User: The target is a RusA family crossover junction endodeoxyribonuclease from Bacteroidota.

Target sequence: MLTETIYGVIPSKSNSYTVGRVNGHPCIVKSNEMKRYERSFIKQCTIYKNRNISTPFRLIVDVYYPDSTHDLDNSLKGLLDNLQYCGAISNDNLCVEIVARRHYDRYEPRVQFCIEELNEQKQLFY

Starting antibody Fv, numbered sequentially along each chain: VH: QVQLVESGPGLVQPSQSLSITCTVSGFSLDYHSVHWVRQSPGKGLEWLGVITYEGKTSYNAAFISRLSITKDNSKSQVFFKMNSLQPNDTAVYYCDRLGYEPTGEAYWGQGTLVTVSA VL: DVLMTQSPLSLPVSLGDQASISCRSSQTVLDPAGVYRLEWYLQKPGQSPKLLIYKASNRGYGVPDRFSGSGSGTDFTLKISRVEAEDLGVYYCFQNLHEPPTFGGGTKLEIK

Predicted complex (target, then binder):
């Protein structure tokens, strides 16, 4: 399995969305922080970009935070959203398992991940 | 390939300022921090400071009054300035990138010798 | 600052010997994720330091398996199971949890 590394701090769930306007109406939109992270993510992602994985898959991820104030679960949805955005996966609902570890790196925050397709013996029942 | 290269003056007179430029290649200063370390006969290896990927600085307290680190991401350059040099500041000065995953390598420049003479 | 104390300062060996170098930190270097932020470097004459060990026990890229790191708490050891001529130089331990990051004073591995 090939490992992808994406440098930067993935925004928390609470910092990923804000109130904005679409056609003059208030609505929930991506924050500027999340937009910047997404642009950076798509530039850095090369191994899995546009793979369009459409089978059930397992996500193995190591998240390196710059301080101890971050929660691991806040990063997982953001990661799956960016994988879908960059065309690595067709839909995050195909993710059947996540193995995630929290790490610490003051100077080089990042996410390291690989995607394992489960297309052989483990069929989803549905 | 990741590379850091220091360019400095070689010889500095006492009480003058030292300026060293670190030119990096193979990685982006938008995502990586660059550290400065020196090596001298009297004090061995000493960490001097860092400029983070965000552009924030942190300095060793022993040097904070006379040290300034800046960068220009578009030029892939980090600038080190230290004021009021004395003979015991004679050392080899390194810029480095501490970050050994996924490669298992730390990346150091070759270093530049700075001599402060009377 | 965290003081990193190495012993011995000089370690004369014959080629093929086992070598053992000690490093003690004045504070724990265990990070919030349970990882020891302890590295070992080798500096050969005229060269920059090269990473040997990170996270107390992981070998760096291309580092031969005769190098091993161990330890916990504040006490750490680098072992070389069979010294070769290319292993000669000065070994430094380094902690990178507490700012400022700090180096040990070095251990010179040299021929008897």
């Amino acid at each position: 399995m090939l490992t992808e590394t994406i440098y930067g701090v993935i925004p928390s769930k609470s910092n990923s969305y804000t109130v904005g306007r679409v056609n003059g109406h208030p609505c929930i939109v991506k924050s500027n922080e999340m937009k910047r992270y997404e642009r950076s993510f798509i530039k850095q992602c090369t191994i899995y970009k546009n793979r369009n994985i459409s089978t059930p898959f397992r996500l193995i991820v190591d998240v390196y935070y710059p301080d101890s104030t971050h929660d691991l679960d806040n990063s997982l949805k953001g990661l799956l959203d960016n994988l879908q955005y960059c065309g690595a996966i067709s839909n995050d609902n195909l993710c059947v398992e996540i193995v995630a570890r929290r790490h610490y790196d003051r100077y080089e925050p990042r996410v390291q991940f690989c995607i394992e397709e489960l297309n052989e013996q483990k069929q989803l029942f549905y | 390939q990741v590379q850091l290269v220091e360019s400095g003056p070689g010889l500095v007179q006492p009480s003058q300022s030292l300026s060293i430029t670190c030119t990096v290649s193979g990685f982006s200063l938008d995502y990586h921090s660059v550290h400065w370390v020196r090596q001298s006969p009297g004090k061995g290896l000493e960490w001097l400071g860092v400029i983070t990927y965000e552009g924030k600085t942190s300095y060793n307290a022993a040097f904070i009054s006379r040290l300034s680190i800046t960068k220009d991401n578009s030029k892939s350059q980090v600038f080190f300035k230290m004021n009021s040099l004395q003979p015991n500041d004679t050392a080899v000065y390194y810029c480095d990138r501490l970050g050994y995953e996924p490669t298992g390598e730390a990346y150091w420049g070759q270093g530049t010798l700075v001599t402060v003479s009377a | 600052d965290v003081l990193m104390t190495q012993s011995p300062l000089s370690l004369p060996v014959s080629l093929g010997d086992q070598a053992s170098i000690s490093c003690r930190s004045s504070q724990t270097v265990l990070d919030p994720a349970g990882v020891y932020r302890l590295e070992w470097y080798l500096q050969k004459p005229g060269q920059s330091p090269k990473l040997l060990i990170y996270k107390a026990s992981n070998r760096g890229y291309g580092v031969p398996d005769r190098f091993s790191g161990s330890g916990s708490g504040t006490d750490f050891t680098l072992k070389i199971s069979r010294v070769e001529a290319e292993d000669l130089g000065v070994y430094y331990c380094f902690q990178n949890l507490h700012e400022p990051p700090t180096f040990g004073g070095g251990t010179k591995l040299e021929i008897k």

Reply: All structures and outcomes here are computed, so statements about binding reflect predicted interfaces rather than measurements.

User: What does heavy-chain Y31->Q/H32->K in CDR-H1 do?

Reply: The pair is predicted to be tolerated, and the starting design remains the reference. Q31 keeps the tyrosine's contact with target Y7 but loses target Q44. H32 lies against both Y7 and target E108, hydrogen-bonding to the latter, whereas K32 forms a salt bridge with E108 and a hydrogen bond with Y7. Heavy-chain Y53 also gains contacts, so losses and gains may balance.

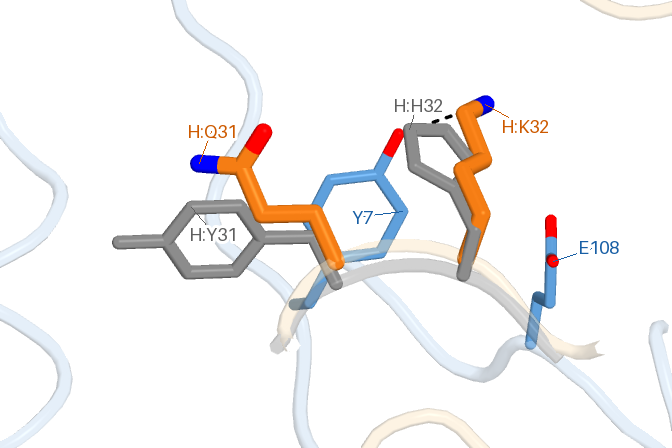
Heavy-chain Y31->Q/H32->K by target Y7 and E108, with the old binder laid onto the new pose, old side chains gray, new ones orange and target residues blue. The close-ups each come from a single predicted structure, whose polar contacts are dashed; the text follows the consensus of the predictions, so the two can differ.

User: How about heavy-chain Y31->L/S33->W?

Reply: This mutant scores far below the reference. No reliable binding pose emerges, so its contacts are unknown. In the reference, Y31 touches target Y7 and Q44, while little S33 sits against target Y107 and hydrogen-bonds to its backbone. Tryptophan may be too bulky there, though the replacements are not tested separately.

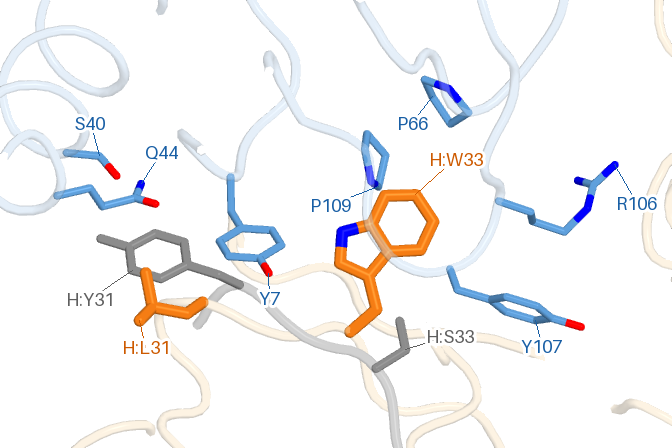
Heavy-chain Y31->L/S33->W with target Y7, Q44 and Y107.

User: And heavy-chain S33->H/R97->I?

Reply: The predicted effect is strongly negative, and the antibody cannot be placed with confidence. Histidine replaces the small hydroxyl group at the backbone of target Y107, and isoleucine cannot form the salt bridge that R97, in CDR-H3, makes with target E108. Either could account for the result.

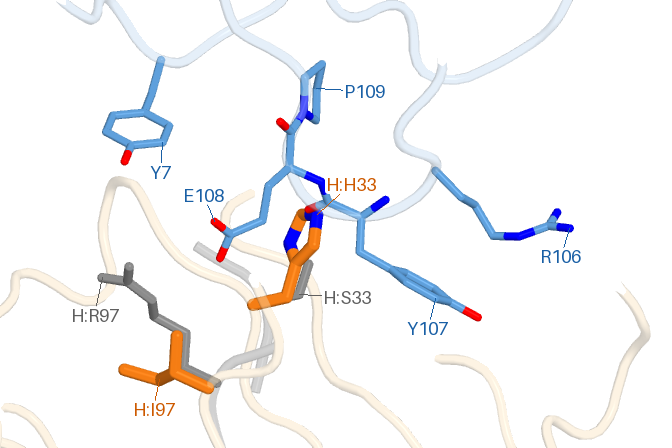
Heavy-chain S33->H/R97->I, laid onto the earlier pose, with target Y107 and E108.

User: What happens with heavy-chain V50->E and light-chain E99->I?

Reply: Together they are predicted to be very damaging, leaving the pose uncertain. Both original residues meet target Y107: V50 in CDR-H2 through nonpolar contact, E99 in CDR-L3 through a hydrogen bond. The mutant puts a charge at the nonpolar contact and removes the hydrogen-bonding partner, plausibly a mismatch on both sides.

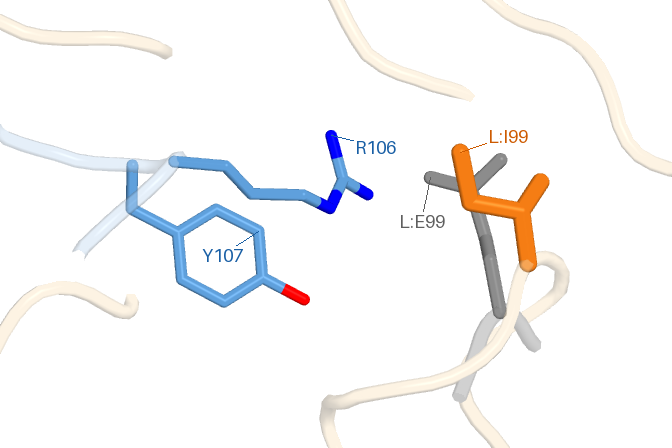
Light-chain E99->I beside target R106 and Y107.

User: What about heavy-chain H35->D with light-chain D31->S?

Reply: That is a large predicted loss, with no dependable model of the complex. In the reference, H35 rests against target Y107, and D31 in CDR-L1 against target Y104. Aspartate may be a poor substitute for a ring beside Y107, but the serine could contribute too.

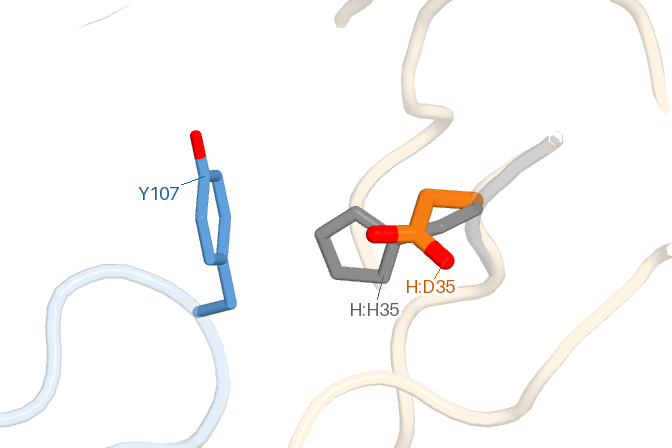
Heavy-chain H35->D, laid onto the earlier pose, with target Y107.

User: How does light-chain L97->F/E99->R fare?

Reply: It is predicted to be severely harmful, and its pose is unresolved. L97 hydrogen-bonds to target R106 through its backbone, which phenylalanine could in principle also do. Arginine at 99 replaces a hydrogen-bond acceptor for target Y107 and brings positive charge near R106. Repulsion is a reasonable but unproven explanation.

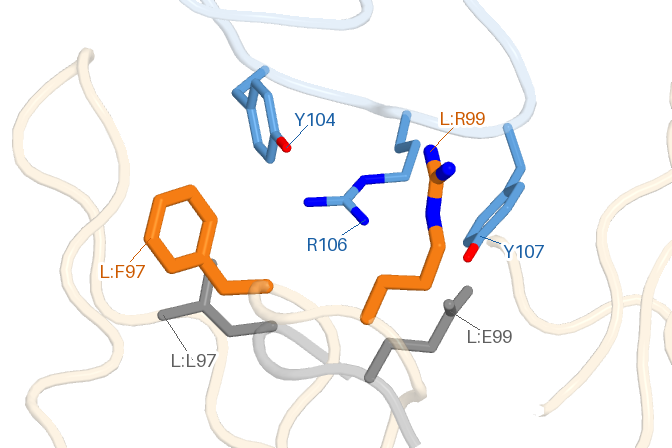
Light-chain L97->F/E99->R with target Y104, R106 and Y107.

User: And light-chain D31->F/A33->L?

Reply: The mutant falls far below the reference in score. It yields no trustworthy pose to compare with the original, where D31 contacts target Y104 and A33 only grazes target R102 and H103. Two larger hydrophobic side chains may crowd this strand or distort CDR-L1.

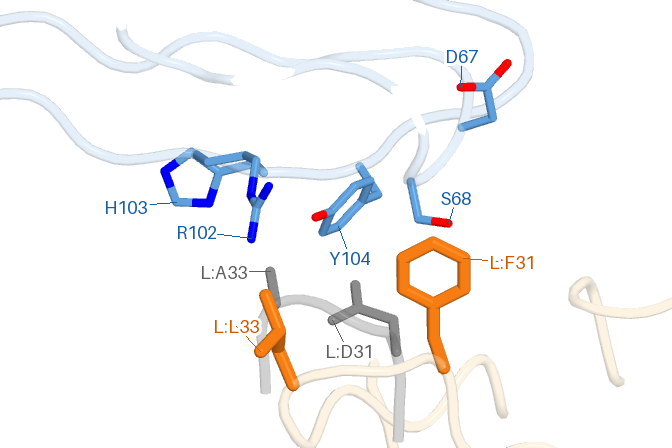
Light-chain D31->F/A33->L near target R102, H103 and Y104.

User: What does light-chain P32->W do?

Reply: It is predicted to be harmless, with a score about level with the reference, which stays unchanged. Proline touches target Y104, and tryptophan extends that contact to target Y65, D67, S68 and R102. Light-chain E99 also gains a salt bridge with target R106. There seems to be room for a large ring, but the contacts do not explain why it brings no benefit.

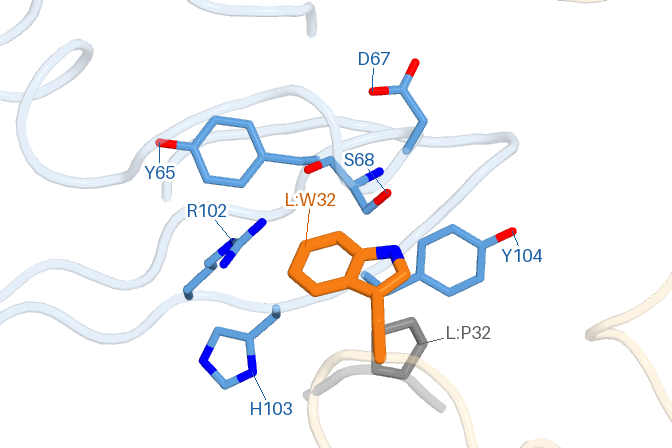
Light-chain P32->W with target Y65, D67, S68, R102 and Y104.

User: What about heavy-chain E101->G in CDR-H3?

Reply: This replacement is predicted to be advantageous, and the mutant becomes the reference. Glutamate has a hydrogen bond to target Y64 and a salt bridge with target R110, while glycine makes no persistent contact. Light-chain L97 also loses its backbone bond to target R106, but heavy-chain P102 now reaches target T5. Glycine may let the loop settle more comfortably, outweighing the lost polar bonds.

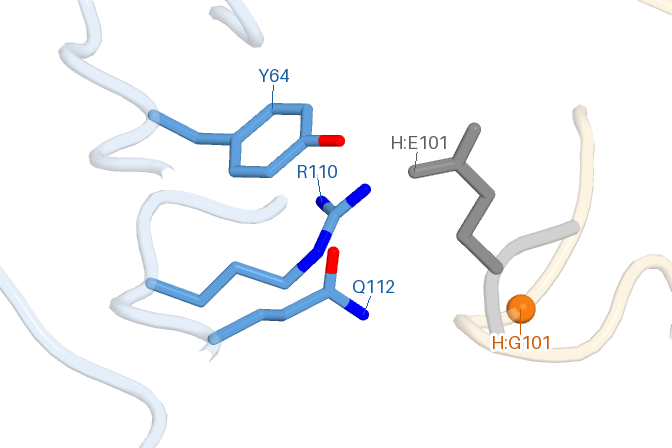
Heavy-chain E101->G with target Y64, R110 and Q112.

User: With that carried forward, what does heavy-chain Y31->R do?

Reply: It scores below the reference. Y31 here lies against target Y7 and S40 and hydrogen-bonds to S40, whereas arginine retains only Y7. The pose shifts: heavy-chain S33 and Y53 gain hydrogen bonds, but heavy-chain H32 loses its contact with Y7, S33 no longer lies against target Y107, and heavy-chain R97 loses its salt bridge with target E108. A long, charged side chain appears to unsettle this region.

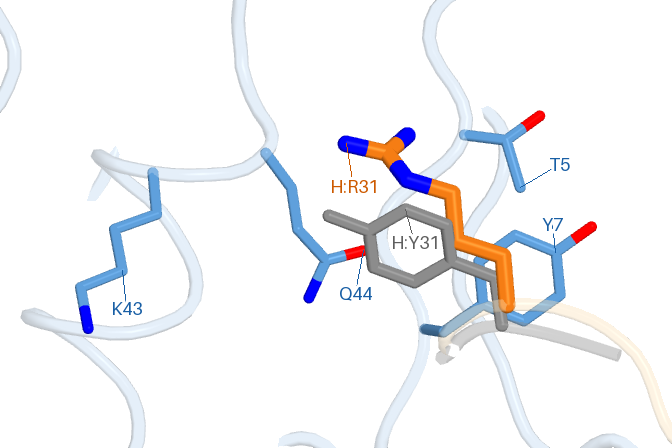
Heavy-chain Y31->R with target Y7, K43 and Q44, the old binder laid onto the new pose.

User: And heavy-chain Y31->F/Y53->K?

Reply: The result is a large predicted loss. F31 stays on target Y7 and trades target S40, including the hydrogen bond, for Q44. In CDR-H2, Y53 covers target V9 and P109, but lysine merely brushes target G8. Losing that ring from a nonpolar patch is the likelier cause, although the pair does not isolate it.

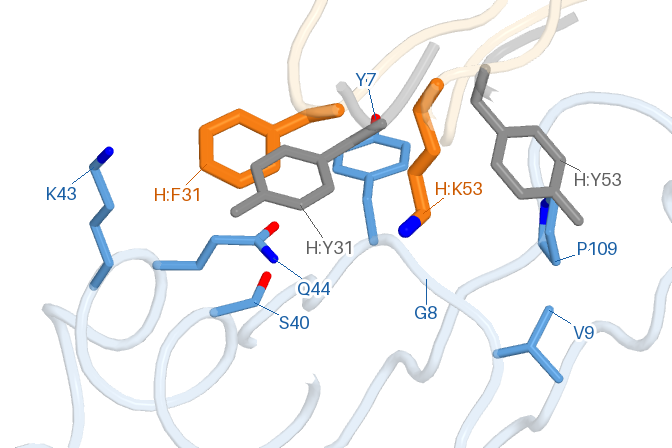
Heavy-chain Y31->F/Y53->K with target Y7, G8, V9, S40, Q44 and P109.

User: How does heavy-chain H32->N do?

Reply: It is predicted to be harmful. Asparagine still touches target Y7 but gives up histidine's contact and hydrogen bond with target E108, and heavy-chain P102 leaves target T5. New hydrogen bonds from heavy-chain R97 and light-chain L97 do not appear to compensate. Since the tolerated lysine mutant keeps a link to E108, reaching that carboxylate probably matters.

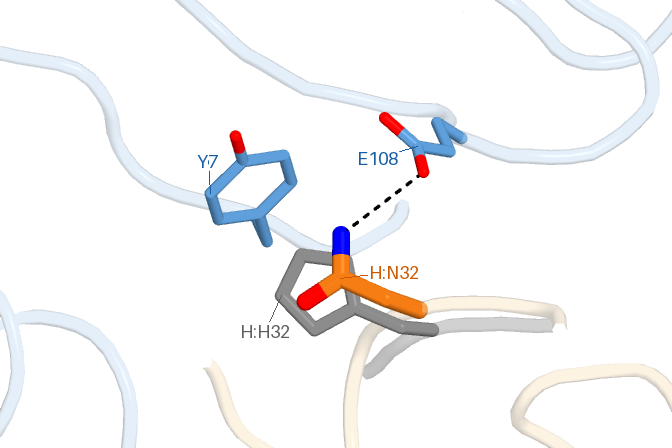
Heavy-chain H32->N with target Y7 and E108.

User: What about heavy-chain Y31->F with light-chain P101->L?

Reply: The predicted effect is positive, and both replacements enter the reference. F31 again exchanges target S40 for Q44 while keeping Y7. In CDR-L3, proline has no stable target contact, but leucine reaches target Y107. Heavy-chain Y53 joins it there, and light-chain D31 and A33 gain contact with target Y104 and H103, respectively. A fuller enclosure of Y107 may explain the gain, though neither replacement is tested alone. F31 in a better mutant also points to K53 as the earlier problem.

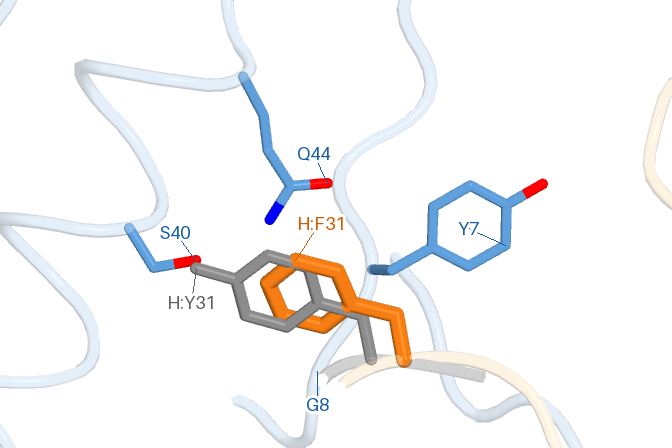
Heavy-chain Y31->F with target Y7, S40 and Q44.

User: And heavy-chain S33->G with light-chain L97->F?

Reply: This pair scores below the new reference. F97 preserves leucine's contact with target Y104 and its backbone bond to target R106. Glycine, however, loses serine's contact and hydrogen bond with target Y107 and only skims target E108. Heavy-chain Y53 also leaves Y107, and heavy-chain P102 leaves target T5. The contacts implicate the missing serine, without clearing the phenylalanine.

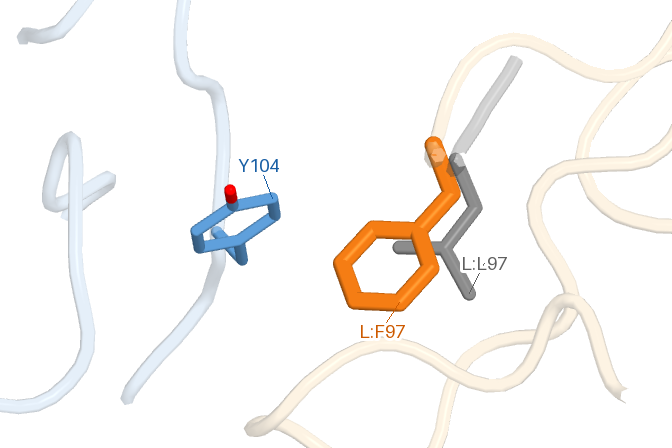
Light-chain L97->F beside target Y104.

User: What does heavy-chain F31->L/Y100->S do?

Reply: It is predicted to be helpful and becomes the reference. Leucine keeps the contacts with target Y7 and Q44, so position 31 seems not to need a ring. Y100 in CDR-H3 hardly reaches target R110, and serine has no lasting contact. Elsewhere, heavy-chain P102 gains R110, heavy-chain Y53 gains target V9, and the backbone of heavy-chain S33 hydrogen-bonds to target E108. Smaller side chains may let their neighbors seat better, but the credit belongs to the pair.

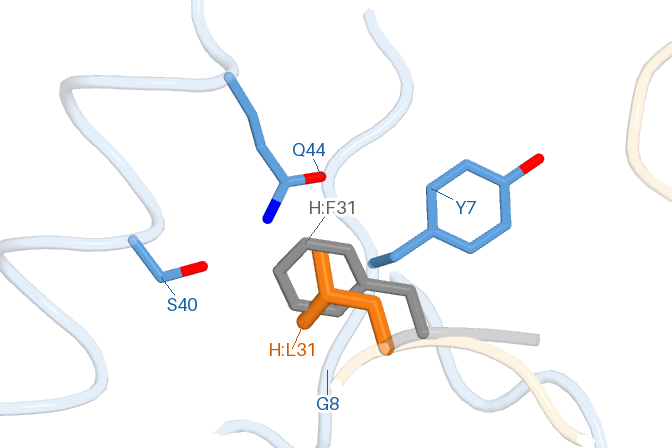
Heavy-chain F31->L with target Y7, S40 and Q44.

User: Which design is best overall, and what does this target want?

Reply: The best carries heavy-chain Y31->L/Y100->S/E101->G and light-chain P101->L. It scores far above the start and has a confidently predicted interface, though whether it really binds is unknown.

Its sequence is: VH: QVQLVESGPGLVQPSQSLSITCTVSGFSLDLHSVHWVRQSPGKGLEWLGVITYEGKTSYNAAFISRLSITKDNSKSQVFFKMNSLQPNDTAVYYCDRLGSGPTGEAYWGQGTLVTVSA VL: DVLMTQSPLSLPVSLGDQASISCRSSQTVLDPAGVYRLEWYLQKPGQSPKLLIYKASNRGYGVPDRFSGSGSGTDFTLKISRVEAEDLGVYYCFQNLHEPLTFGGGTKLEIK

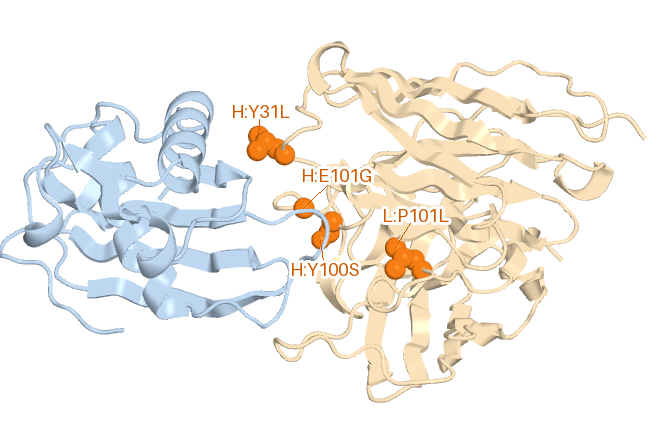
The whole final complex, with the target pale blue, the binder pale orange and side chains that differ from the start as orange spheres.

The predictions favor enclosing target Y107 with heavy-chain H35, V50 and Y53 and light-chain L101, with hydrogen bonds from a small heavy-chain S33 and an acidic light-chain E99, which also pairs with target R106. Target E108 suits hydrogen-bond donors and positive charge, supplied by heavy-chain H32 and R97. Light-chain D31, P32, R37 and L97 hold target Y104.

Nonpolar contact is favored from heavy-chain 31 to target Y7 and Q44, and from the heavy-chain Y53 ring to target V9 and P109. Small residues at heavy-chain 100 and 101 accompany a close fit of heavy-chain P102 against target T5, Y7, R110 and Q112.

The predictions argue against arginine at heavy-chain 31 and asparagine at heavy-chain 32. On the weaker evidence of paired replacements, they also discourage changing heavy-chain S33, introducing charge at heavy-chain 35, 50 or 53, removing the charge of heavy-chain R97 or light-chain E99, and enlarging light-chain 31 and 33 together.